A binder for this site on the GAF domain-containing protein from Peptostreptococcus faces a mixed chemical problem. Nonpolar side chains lie among charged residues and exposed loop backbone, so covering the oily surface risks cutting polar groups off from water.

Target sequence: MFDIKIFDGLSTEEKYASMVMAIRGLVDTDDSVVSKLANASALINAIVGRMNWCGFYLDNGKQLELGPFQGMPACTKINYESGVCGKSFSIKKTLRVDNVHNFEGHIACDAASNSELVIPIIKDGVCKGVLDMDSAEFSRFGELEEKYIGECVKIIEAHVF

Starting design, a 63-residue minibinder with three helices: REATEEELEEAREDVRRYAEAMRRGASEEELDRLYDEIAEKMLRNKAPYSIIMQFFHRYLNFF

Backbone model:
Amino acid sequence: MFDIKIFDGLSTEEKYASMVMAIRGLVDTDDSVVSKLANASALINAIVGRMNWCGFYLDNGKQLELGPFQGMPACTKINYESGVCGKSFSIKKTLRVDNVHNFEGHIACDAASNSELVIPIIKDGVCKGVLDMDSAEFSRFGELEEKYIGECVKIIEAHVF
Amino acid sequence: REATEEELEEAREDVRRYAEAMRRGASEEELDRLYDEIAEKMLRNKAPYSIIMQFFHRYLNFF
Repeated sequence: MFDIKIFDGLSTEEKYASMVMAIRGLVDTDDSVVSKLANASALINAIVGRMNWCGFYLDNGKQLELGPFQGMPACTKINYESGVCGKSFSIKKTLRVDNVHNFEGHIACDAASNSELVIPIIKDGVCKGVLDMDSAEFSRFGELEEKYIGECVKIIEAHVF
Repeated sequence: REATEEELEEAREDVRRYAEAMRRGASEEELDRLYDEIAEKMLRNKAPYSIIMQFFHRYLNFF
């Protein structure tokens, strides 16, 4: 699917901009929520790279439940306010954690994770879930990742929910 | 078919246009419009399938 040769002439920022372009093509369709999020997690994982998990947790009315993802098997349910995902969901704010071992209440669903970025998916003021990304590197996610992956989430908010 | 180097460079320029709009703080509506403009150009110019699949998945033909 991807022609990686296009990236040889692009900066990291431009590569991430191309990810934002591609995400629209994957989710601005009549496909199911499951299909759109499956492709979204695959795209983000492929373009951002150096992550050991990239996926969604979706609100089911009682707690966050595992949605489509890339990586090793994960917790199927996360209580509201628990862990980075639960906290991000509850306060409706992106959480960028440079070292997960310093995060109070961190849920160790993947023992290989050292840094994490969680972005809430908000439609019409209602949080629908989160996009969760983990890396075995410390401080893997900076302002650039937060900005461009954040733009992907805005497109997901508009076309999936 | 594989994209030629010229076709790849044209696609890179289109990505740079989109990236520049994002840096400038373009609205979601402006970015959506630019996306559609680029897609229409690539389809009109018969861009390689690999490039269309990479950015414009929603336009893929099914058989």

Every structure and change in binding described here is predicted rather than measured. Each candidate changes the binder and is compared with the template, meaning the best design so far.

Problem: If p.Arg12Phe and p.Gln54Val were adopted, would they be worth keeping for binding?

Solution: No, predicted binding declines sharply. In binder helix 1, Arg12 hydrogen-bonds to the backbone of target Lys5 and Ile6. Phenylalanine still touches target Ile6 and Leu10 but cannot donate those bonds. In helix 3, Val54 trades a hydrogen bond to the target Asp3 backbone for more nonpolar contact. Losing the arginine is a plausible cause, though neither change is tested alone. The starting design remains the template.

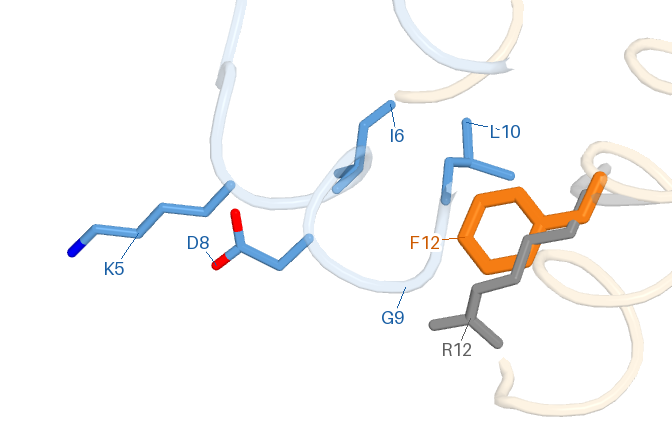
The change p.Arg12Phe, with the old side chain gray, the new one orange, and target residues including Lys5, Ile6 and Leu10 blue. In every panel, a dashed line is a polar contact in that particular model; the text counts only contacts that most of the models share.

Problem: Do p.Val15Ile and p.Met53Lys reduce binding to the target?

Solution: No, they are predicted to increase it. One carbon larger than valine, Ile15 in binder helix 1 keeps target Leu10, Glu14 and Ser18 as neighbours and reaches Ile6 in place of Met21. Binder position 53 has no lasting target contact before or after, which suggests, without proving, that a better fit at 15 is responsible. Both changes enter the template.

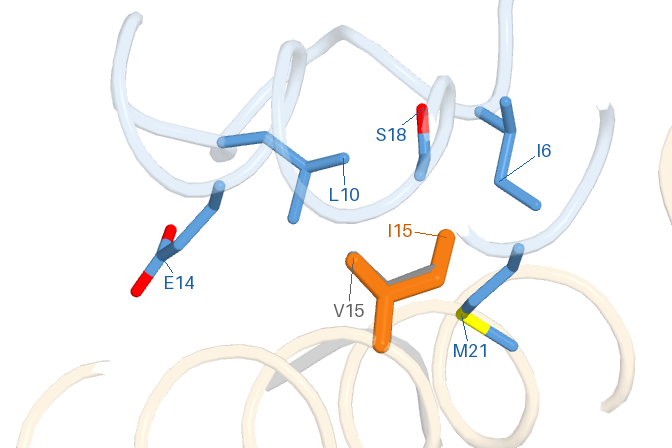
The change p.Val15Ile among target Ile6, Leu10, Glu14, Ser18 and Met21.

Problem: Could p.Arg33Glu and p.Phe55Tyr give the binder a tighter hold?

Solution: No, the modelled hold stays similar. Tyr55 in binder helix 3 preserves the ring's contacts with target Ile6, Ser18 and Ala22 and adds a hydrogen bond to Ser18. That bond may only repay the cost of taking a hydroxyl out of water. Binder position 33 stays off the interface, and neither change is kept.

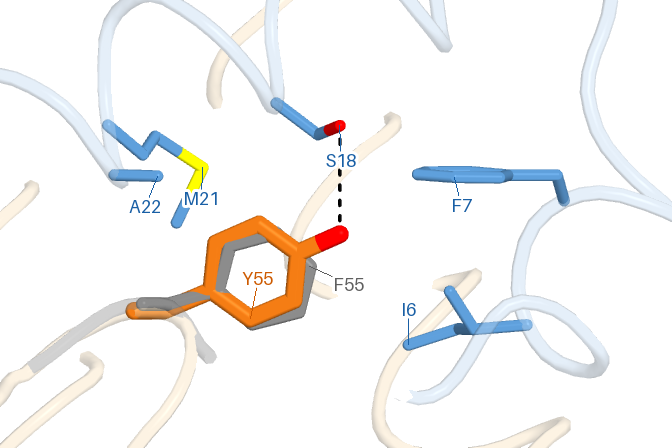
The change p.Phe55Tyr beside target Ile6, Ser18 and Ala22.

Problem: Predict the consequence of p.Leu8Val and p.Ala19Pro for target engagement.

Solution: Much weaker engagement is predicted. The binder's shorter Val8 loses leucine's contacts with target Lys5 and Ile6, while Pro19 meets target Ala17 instead of Glu14. Proline lacks the amide hydrogen a helix needs and may distort helix 1, consistent with binder Arg12 and Arg16 each losing a bond to the target backbone. The template stands.

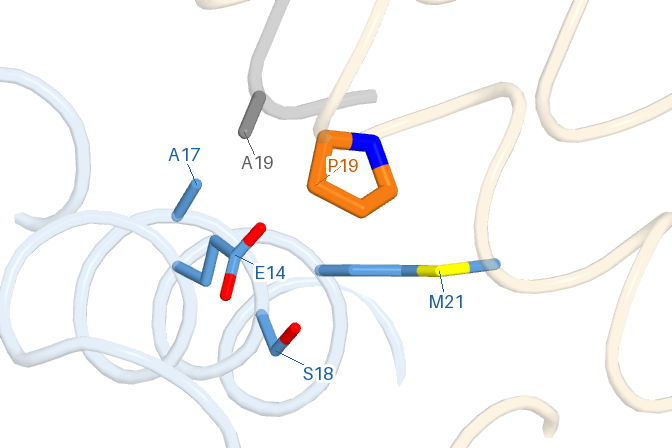
The change p.Ala19Pro near target Glu14 and Ala17.

Problem: How is the thermodynamic favourability of binding affected by p.Arg16Trp and p.Glu28Tyr?

Solution: It is computed to go down. Arg16 in binder helix 1 forms a salt bridge with target Glu14 and a hydrogen bond to the Gly9 backbone. Tryptophan loses both, although it still lies against target Leu10 and hydrogen-bonds to Glu14. Binder residue 28 exchanges a glancing contact with target Lys154 for a hydrogen bond to His159. Removing positive charge beside an acidic residue may be the cost, and the candidate is dropped.

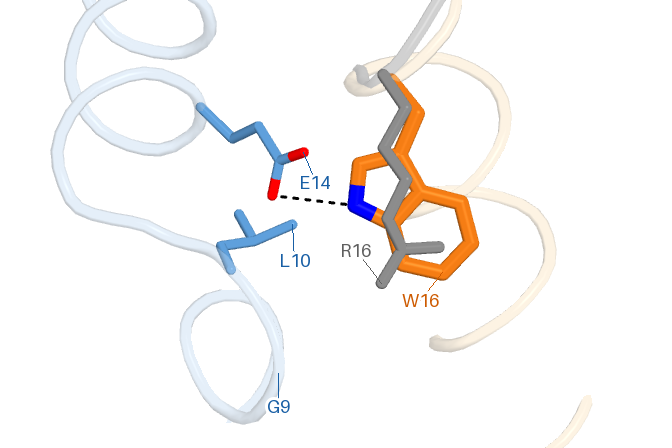
The change p.Arg16Trp with target Gly9, Leu10 and Glu14.

Problem: State whether p.Arg16Tyr with p.Tyr18Thr is favourable or unfavourable for binding.

Solution: Strongly unfavourable, by prediction. Binder Tyr16 touches target Leu10 and Glu14 but lacks arginine's charge and its bond to Gly9. On the same binder helix, Tyr18 spans target Val20 and Met21, whereas the small threonine reaches only Met21. Binder Tyr35 also loses its bond to target Gly25. The polar and nonpolar losses probably add up, and the template is unchanged.

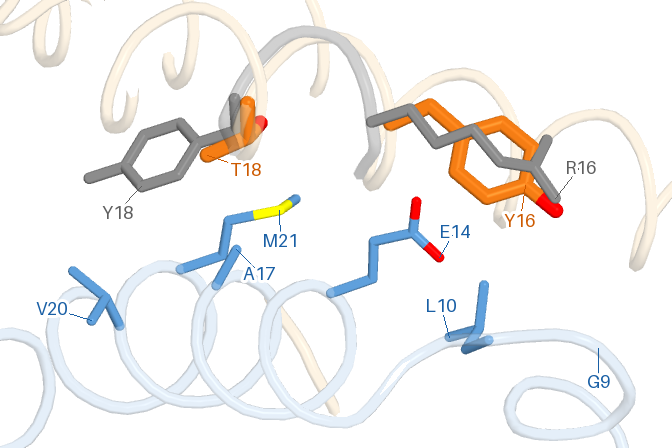
The changes p.Arg16Tyr and p.Tyr18Thr facing target Leu10, Glu14, Val20 and Met21.

Problem: Would p.Ile15Leu and p.Phe55Asp be worth keeping for binding purposes?

Solution: No, predicted binding declines. Binder Leu15 retains target Ile6 and Ser18 but lets go of Leu10 and Glu14. Asp55 keeps none of the former ring's contacts, and the binder shifts on the target. A carboxylate is probably ill suited to the largely nonpolar patch around target Ile6 and Ala22, though leucine's different branching may contribute.

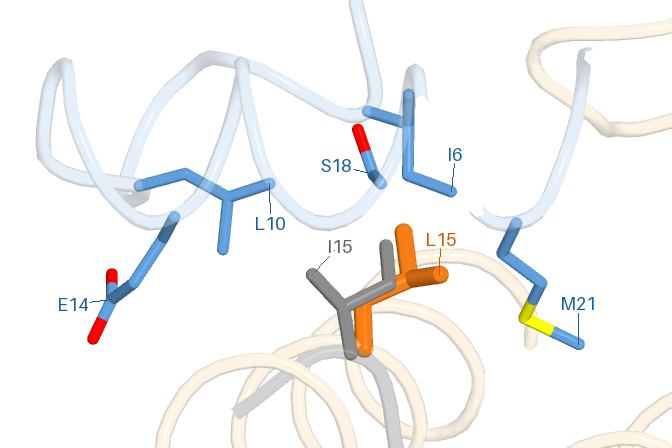
The change p.Ile15Leu among target Ile6, Leu10, Glu14 and Ser18.

Problem: Do p.Leu8Gln and p.Asp32Glu reduce binding to the target?

Solution: No, predicted binding holds. Binder Gln8 touches target Lys5 and Ile6 as leucine does, suggesting that reach matters more here than oiliness. In helix 2, Glu32 loses aspartate's salt bridge to target Arg24 and approaches the like-charged Asp28. Binder Glu28 pairs with that arginine instead, perhaps compensating. Neither change is carried forward.

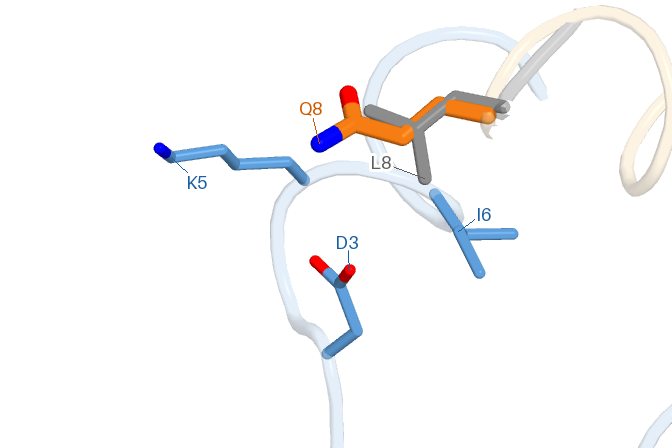
The change p.Leu8Gln beside target Asp3, Lys5 and Ile6.

Problem: Could p.Glu5Gln and p.Ala19Val give a tighter hold on the target?

Solution: No, the modelled hold is far looser. Binder position 5 makes no persistent target contact in either form. Val19 touches target Ala17 as well as Glu14, but its helix neighbours Arg16, Tyr18 and Met22 each lose a contact. The branched side chain may wedge apart surfaces that alanine allows to meet. The template stays.

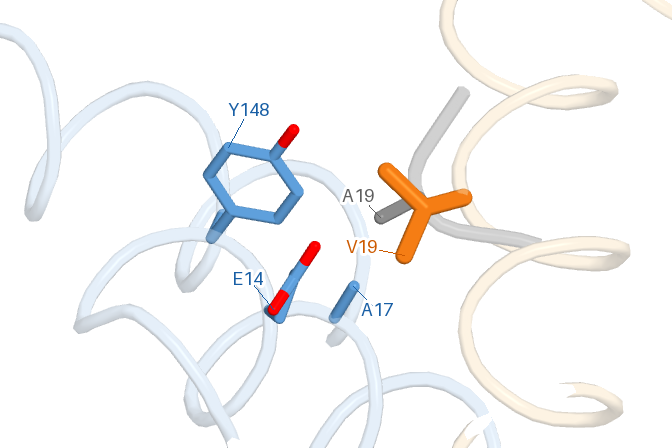
The change p.Ala19Val near target Glu14, Ala17 and Tyr148.

Problem: Predict how p.Ala19Leu and p.Arg23Val affect target engagement.

Solution: Far weaker engagement is expected. In the template, binder Ala19 rests against target Glu14, and binder Arg23 forms a salt bridge with target Glu13. The candidate cannot be placed reliably on the target, so its contacts are unknown. Crowding at 19 and lost charge at 23 are reasonable guesses, and both changes are discarded.

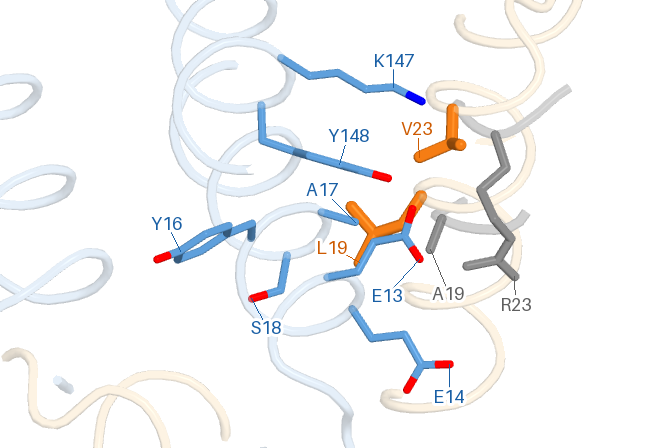
The changes p.Ala19Leu and p.Arg23Val, overlaid on the template's pose, near target Glu13, Glu14 and Ala17.

Problem: How do p.Phe55His and p.Arg58Met affect the thermodynamic favourability of binding?

Solution: It is essentially unaffected in the prediction. Binder His55 gives up target Ile6 and Ala22 but hydrogen-bonds to Ser18. Met58, also in helix 3, loses the salt bridge to target Asp28 yet lies along Arg24, Gly25 and Asp28, keeping the backbone-to-backbone bond with Gly25. Gains may offset losses, and the template is retained.

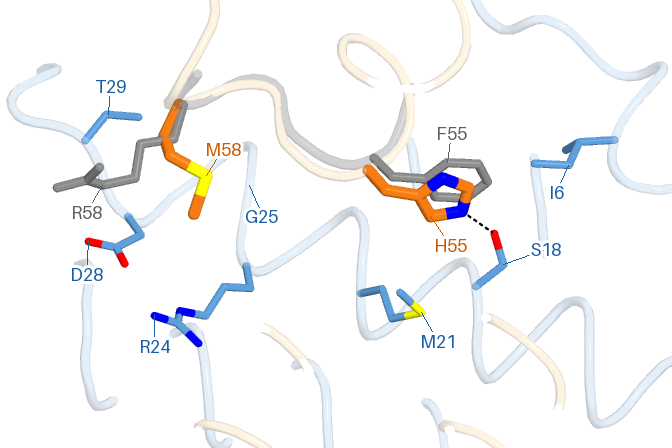
The changes p.Phe55His and p.Arg58Met with target Ser18, Arg24, Gly25 and Asp28.

Problem: State whether p.Tyr18Phe with p.Asp32Glu is favourable or unfavourable for binding.

Solution: Neither; the prediction looks neutral. Binder Phe18 covers target Val20 and Met21 just as tyrosine does, so the hydroxyl seems dispensable. Binder Glu32 again forfeits the salt bridge with target Arg24 and sits near Asp28, at no evident net cost. The pair is not adopted.

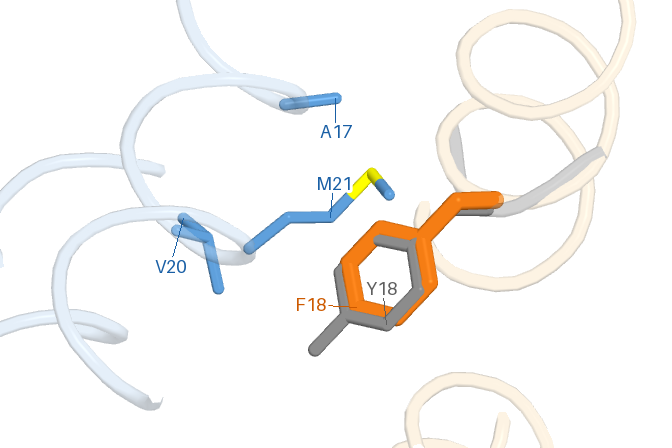
The change p.Tyr18Phe beside target Ala17, Val20 and Met21.

Problem: If p.Lys53Phe and p.Arg58Phe were adopted, would they be worth keeping?

Solution: Not especially; predicted binding barely changes. Binder Phe53 reaches target Met1, where lysine has no regular partner. Phe58 rests on target Asp28 and Thr29 without a salt bridge, while its main chain still bonds to Gly25. That bond needs no particular side chain, which may explain the position's tolerance. The template stands.

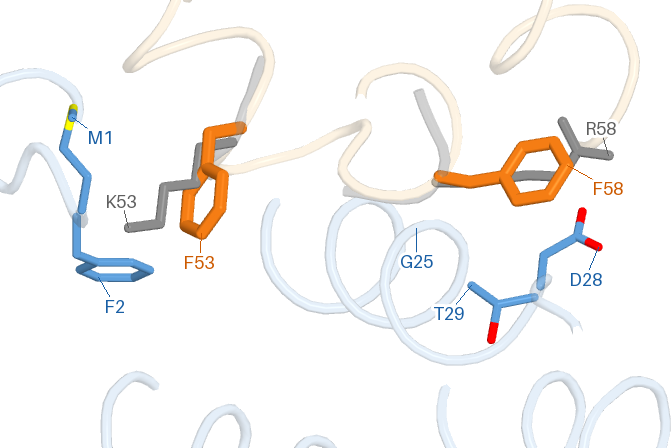
The changes p.Arg58Phe and p.Lys53Phe with target Met1, Gly25, Asp28 and Thr29.

Problem: Do p.Arg23Pro and p.Tyr35Lys reduce binding to the target?

Solution: Yes, predicted binding falls steeply. In the template, Tyr35 of binder helix 2 lies against target Met21 and Arg24 and hydrogen-bonds to the Gly25 backbone. No dependable arrangement emerges for the candidate, so explanations are tentative. Lysine could repel target Arg24, while proline removes the charge facing target Glu13 and may disturb binder helix 1. Neither is kept.

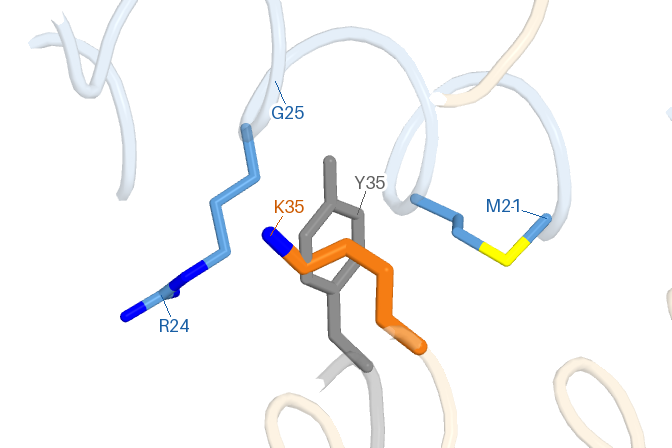
The change p.Tyr35Lys near target Met21, Arg24 and Gly25.

Problem: Could p.Met22Val and p.Arg23Glu tighten the binder's hold?

Solution: No, a looser hold is predicted. Met22 in binder helix 1 stretches across target Ala17, Val20, Tyr148 and Glu151, but valine reaches only the last two. Binder Glu23 puts a negative charge beside target Glu13, replacing attraction with likely repulsion. Either could account for the decline, and the candidate is set aside.

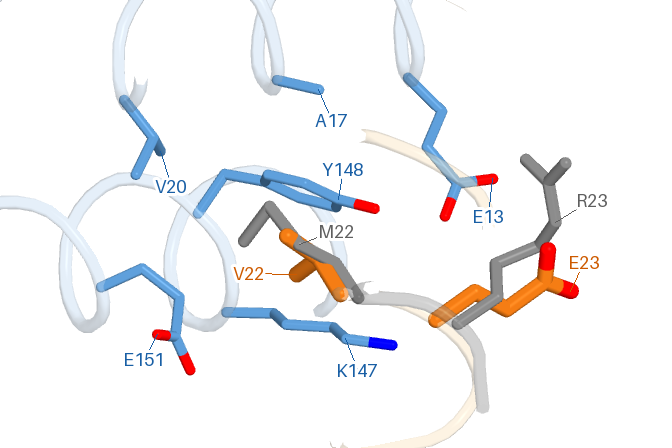
The changes p.Met22Val and p.Arg23Glu with target Glu13, Ala17, Val20, Tyr148 and Glu151.

Problem: Predict the consequence of p.Arg16Lys and p.Arg23Lys for target engagement.

Solution: Probably no change in modelled engagement. Binder Lys16 touches target Leu10 and Glu14, and binder Lys23 touches target Glu13, but both salt bridges and the bond to target Gly9 disappear. Flexible, positive side chains near these glutamates may therefore suffice without arginine's exact bonds. The template keeps its arginines.

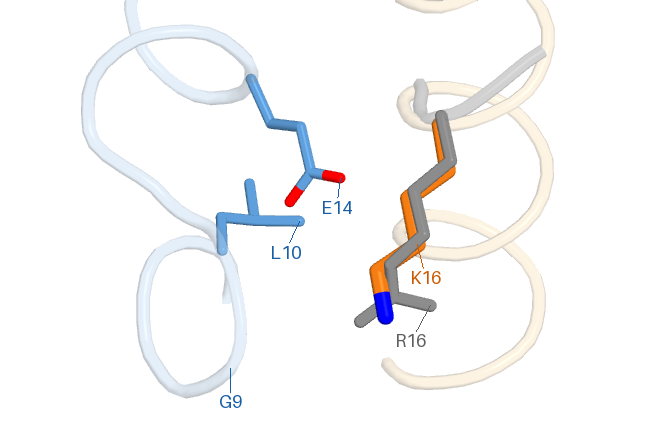
The change p.Arg16Lys beside target Gly9, Leu10 and Glu14.

Problem: How is the thermodynamic favourability of binding affected by p.Gln54Ile and p.Arg58Tyr?

Solution: It is computed to go up. Binder Ile54 loses glutamine's contacts with target Asp3 but stays against Phe2, a natural partner for a nonpolar side chain. Tyr58 keeps the backbone bond with target Gly25 and touches Asp28 without a salt bridge. Elsewhere, binder Met22 gains a backbone hydrogen bond to target Lys147, and binder His57 loses target Leu26. These contacts do not clearly explain the gain. Both changes enter the template.

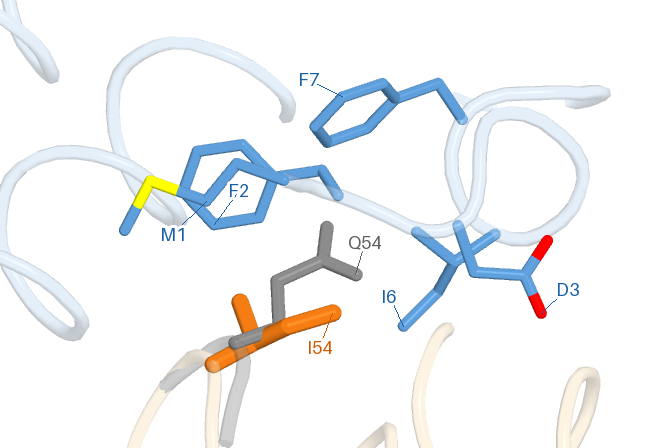
The change p.Gln54Ile near target Phe2, Asp3 and Ile6.

Problem: State whether p.His57Gln with p.Tyr58Arg is favourable or unfavourable for binding.

Solution: Unfavourable, by prediction. Binder residue 57 moves from target Gly25 to Leu26, and Arg58 restores the salt bridge with target Asp28. Contacts around target Arg24 rearrange, binder Asp32 approaches the like-charged target Asp28, and the bond to target Lys147 is lost. The restored bridge is apparently not enough, though the two changes cannot be separated. Neither is kept.

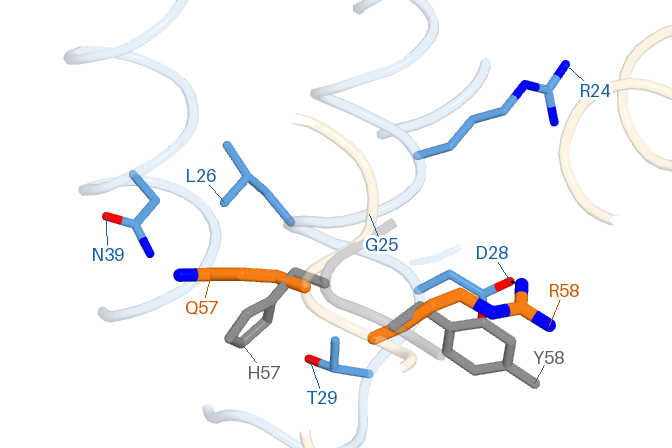
The changes p.Tyr58Arg and p.His57Gln with target Arg24, Gly25, Leu26 and Asp28.

The best design overall carries p.Val15Ile, p.Met53Lys, p.Gln54Ile and p.Arg58Tyr. It is predicted to bind better than the start, and its interface is modelled with confidence.

Final sequence: REATEEELEEAREDIRRYAEAMRRGASEEELDRLYDEIAEKMLRNKAPYSIIKIFFHYYLNFF

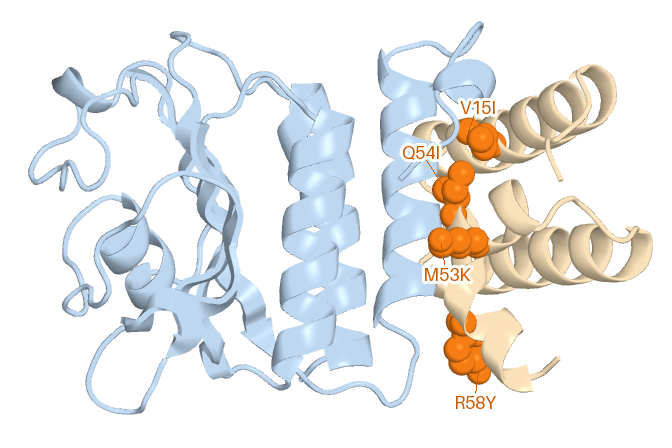
The whole final complex, with the target pale blue, the binder pale orange, and side chains that differ from the start as orange spheres.

Because the changes come in pairs, preferences at single positions are inferences. Along binder helix 1, the predictions favour a close nonpolar fit: enough reach at 8 for target Lys5 and Ile6, isoleucine at 15, an aromatic ring at 18, a small alanine at 19 and a long methionine at 22. Beside these, they favour binder Arg12 bonding to the target backbone, and positive side chains at 16 and 23 facing target Glu14 and Glu13.

On the binder's other helices, they favour Tyr35 against target Met21 and Arg24, a ring at 55 over target Ser18, and Ile54 together with Tyr58, with His57 retained. They count against proline or extra bulk at binder position 19, aromatic replacements at 12 and 16, shortened side chains at 18 and 22, and negative charge at 23 or 55.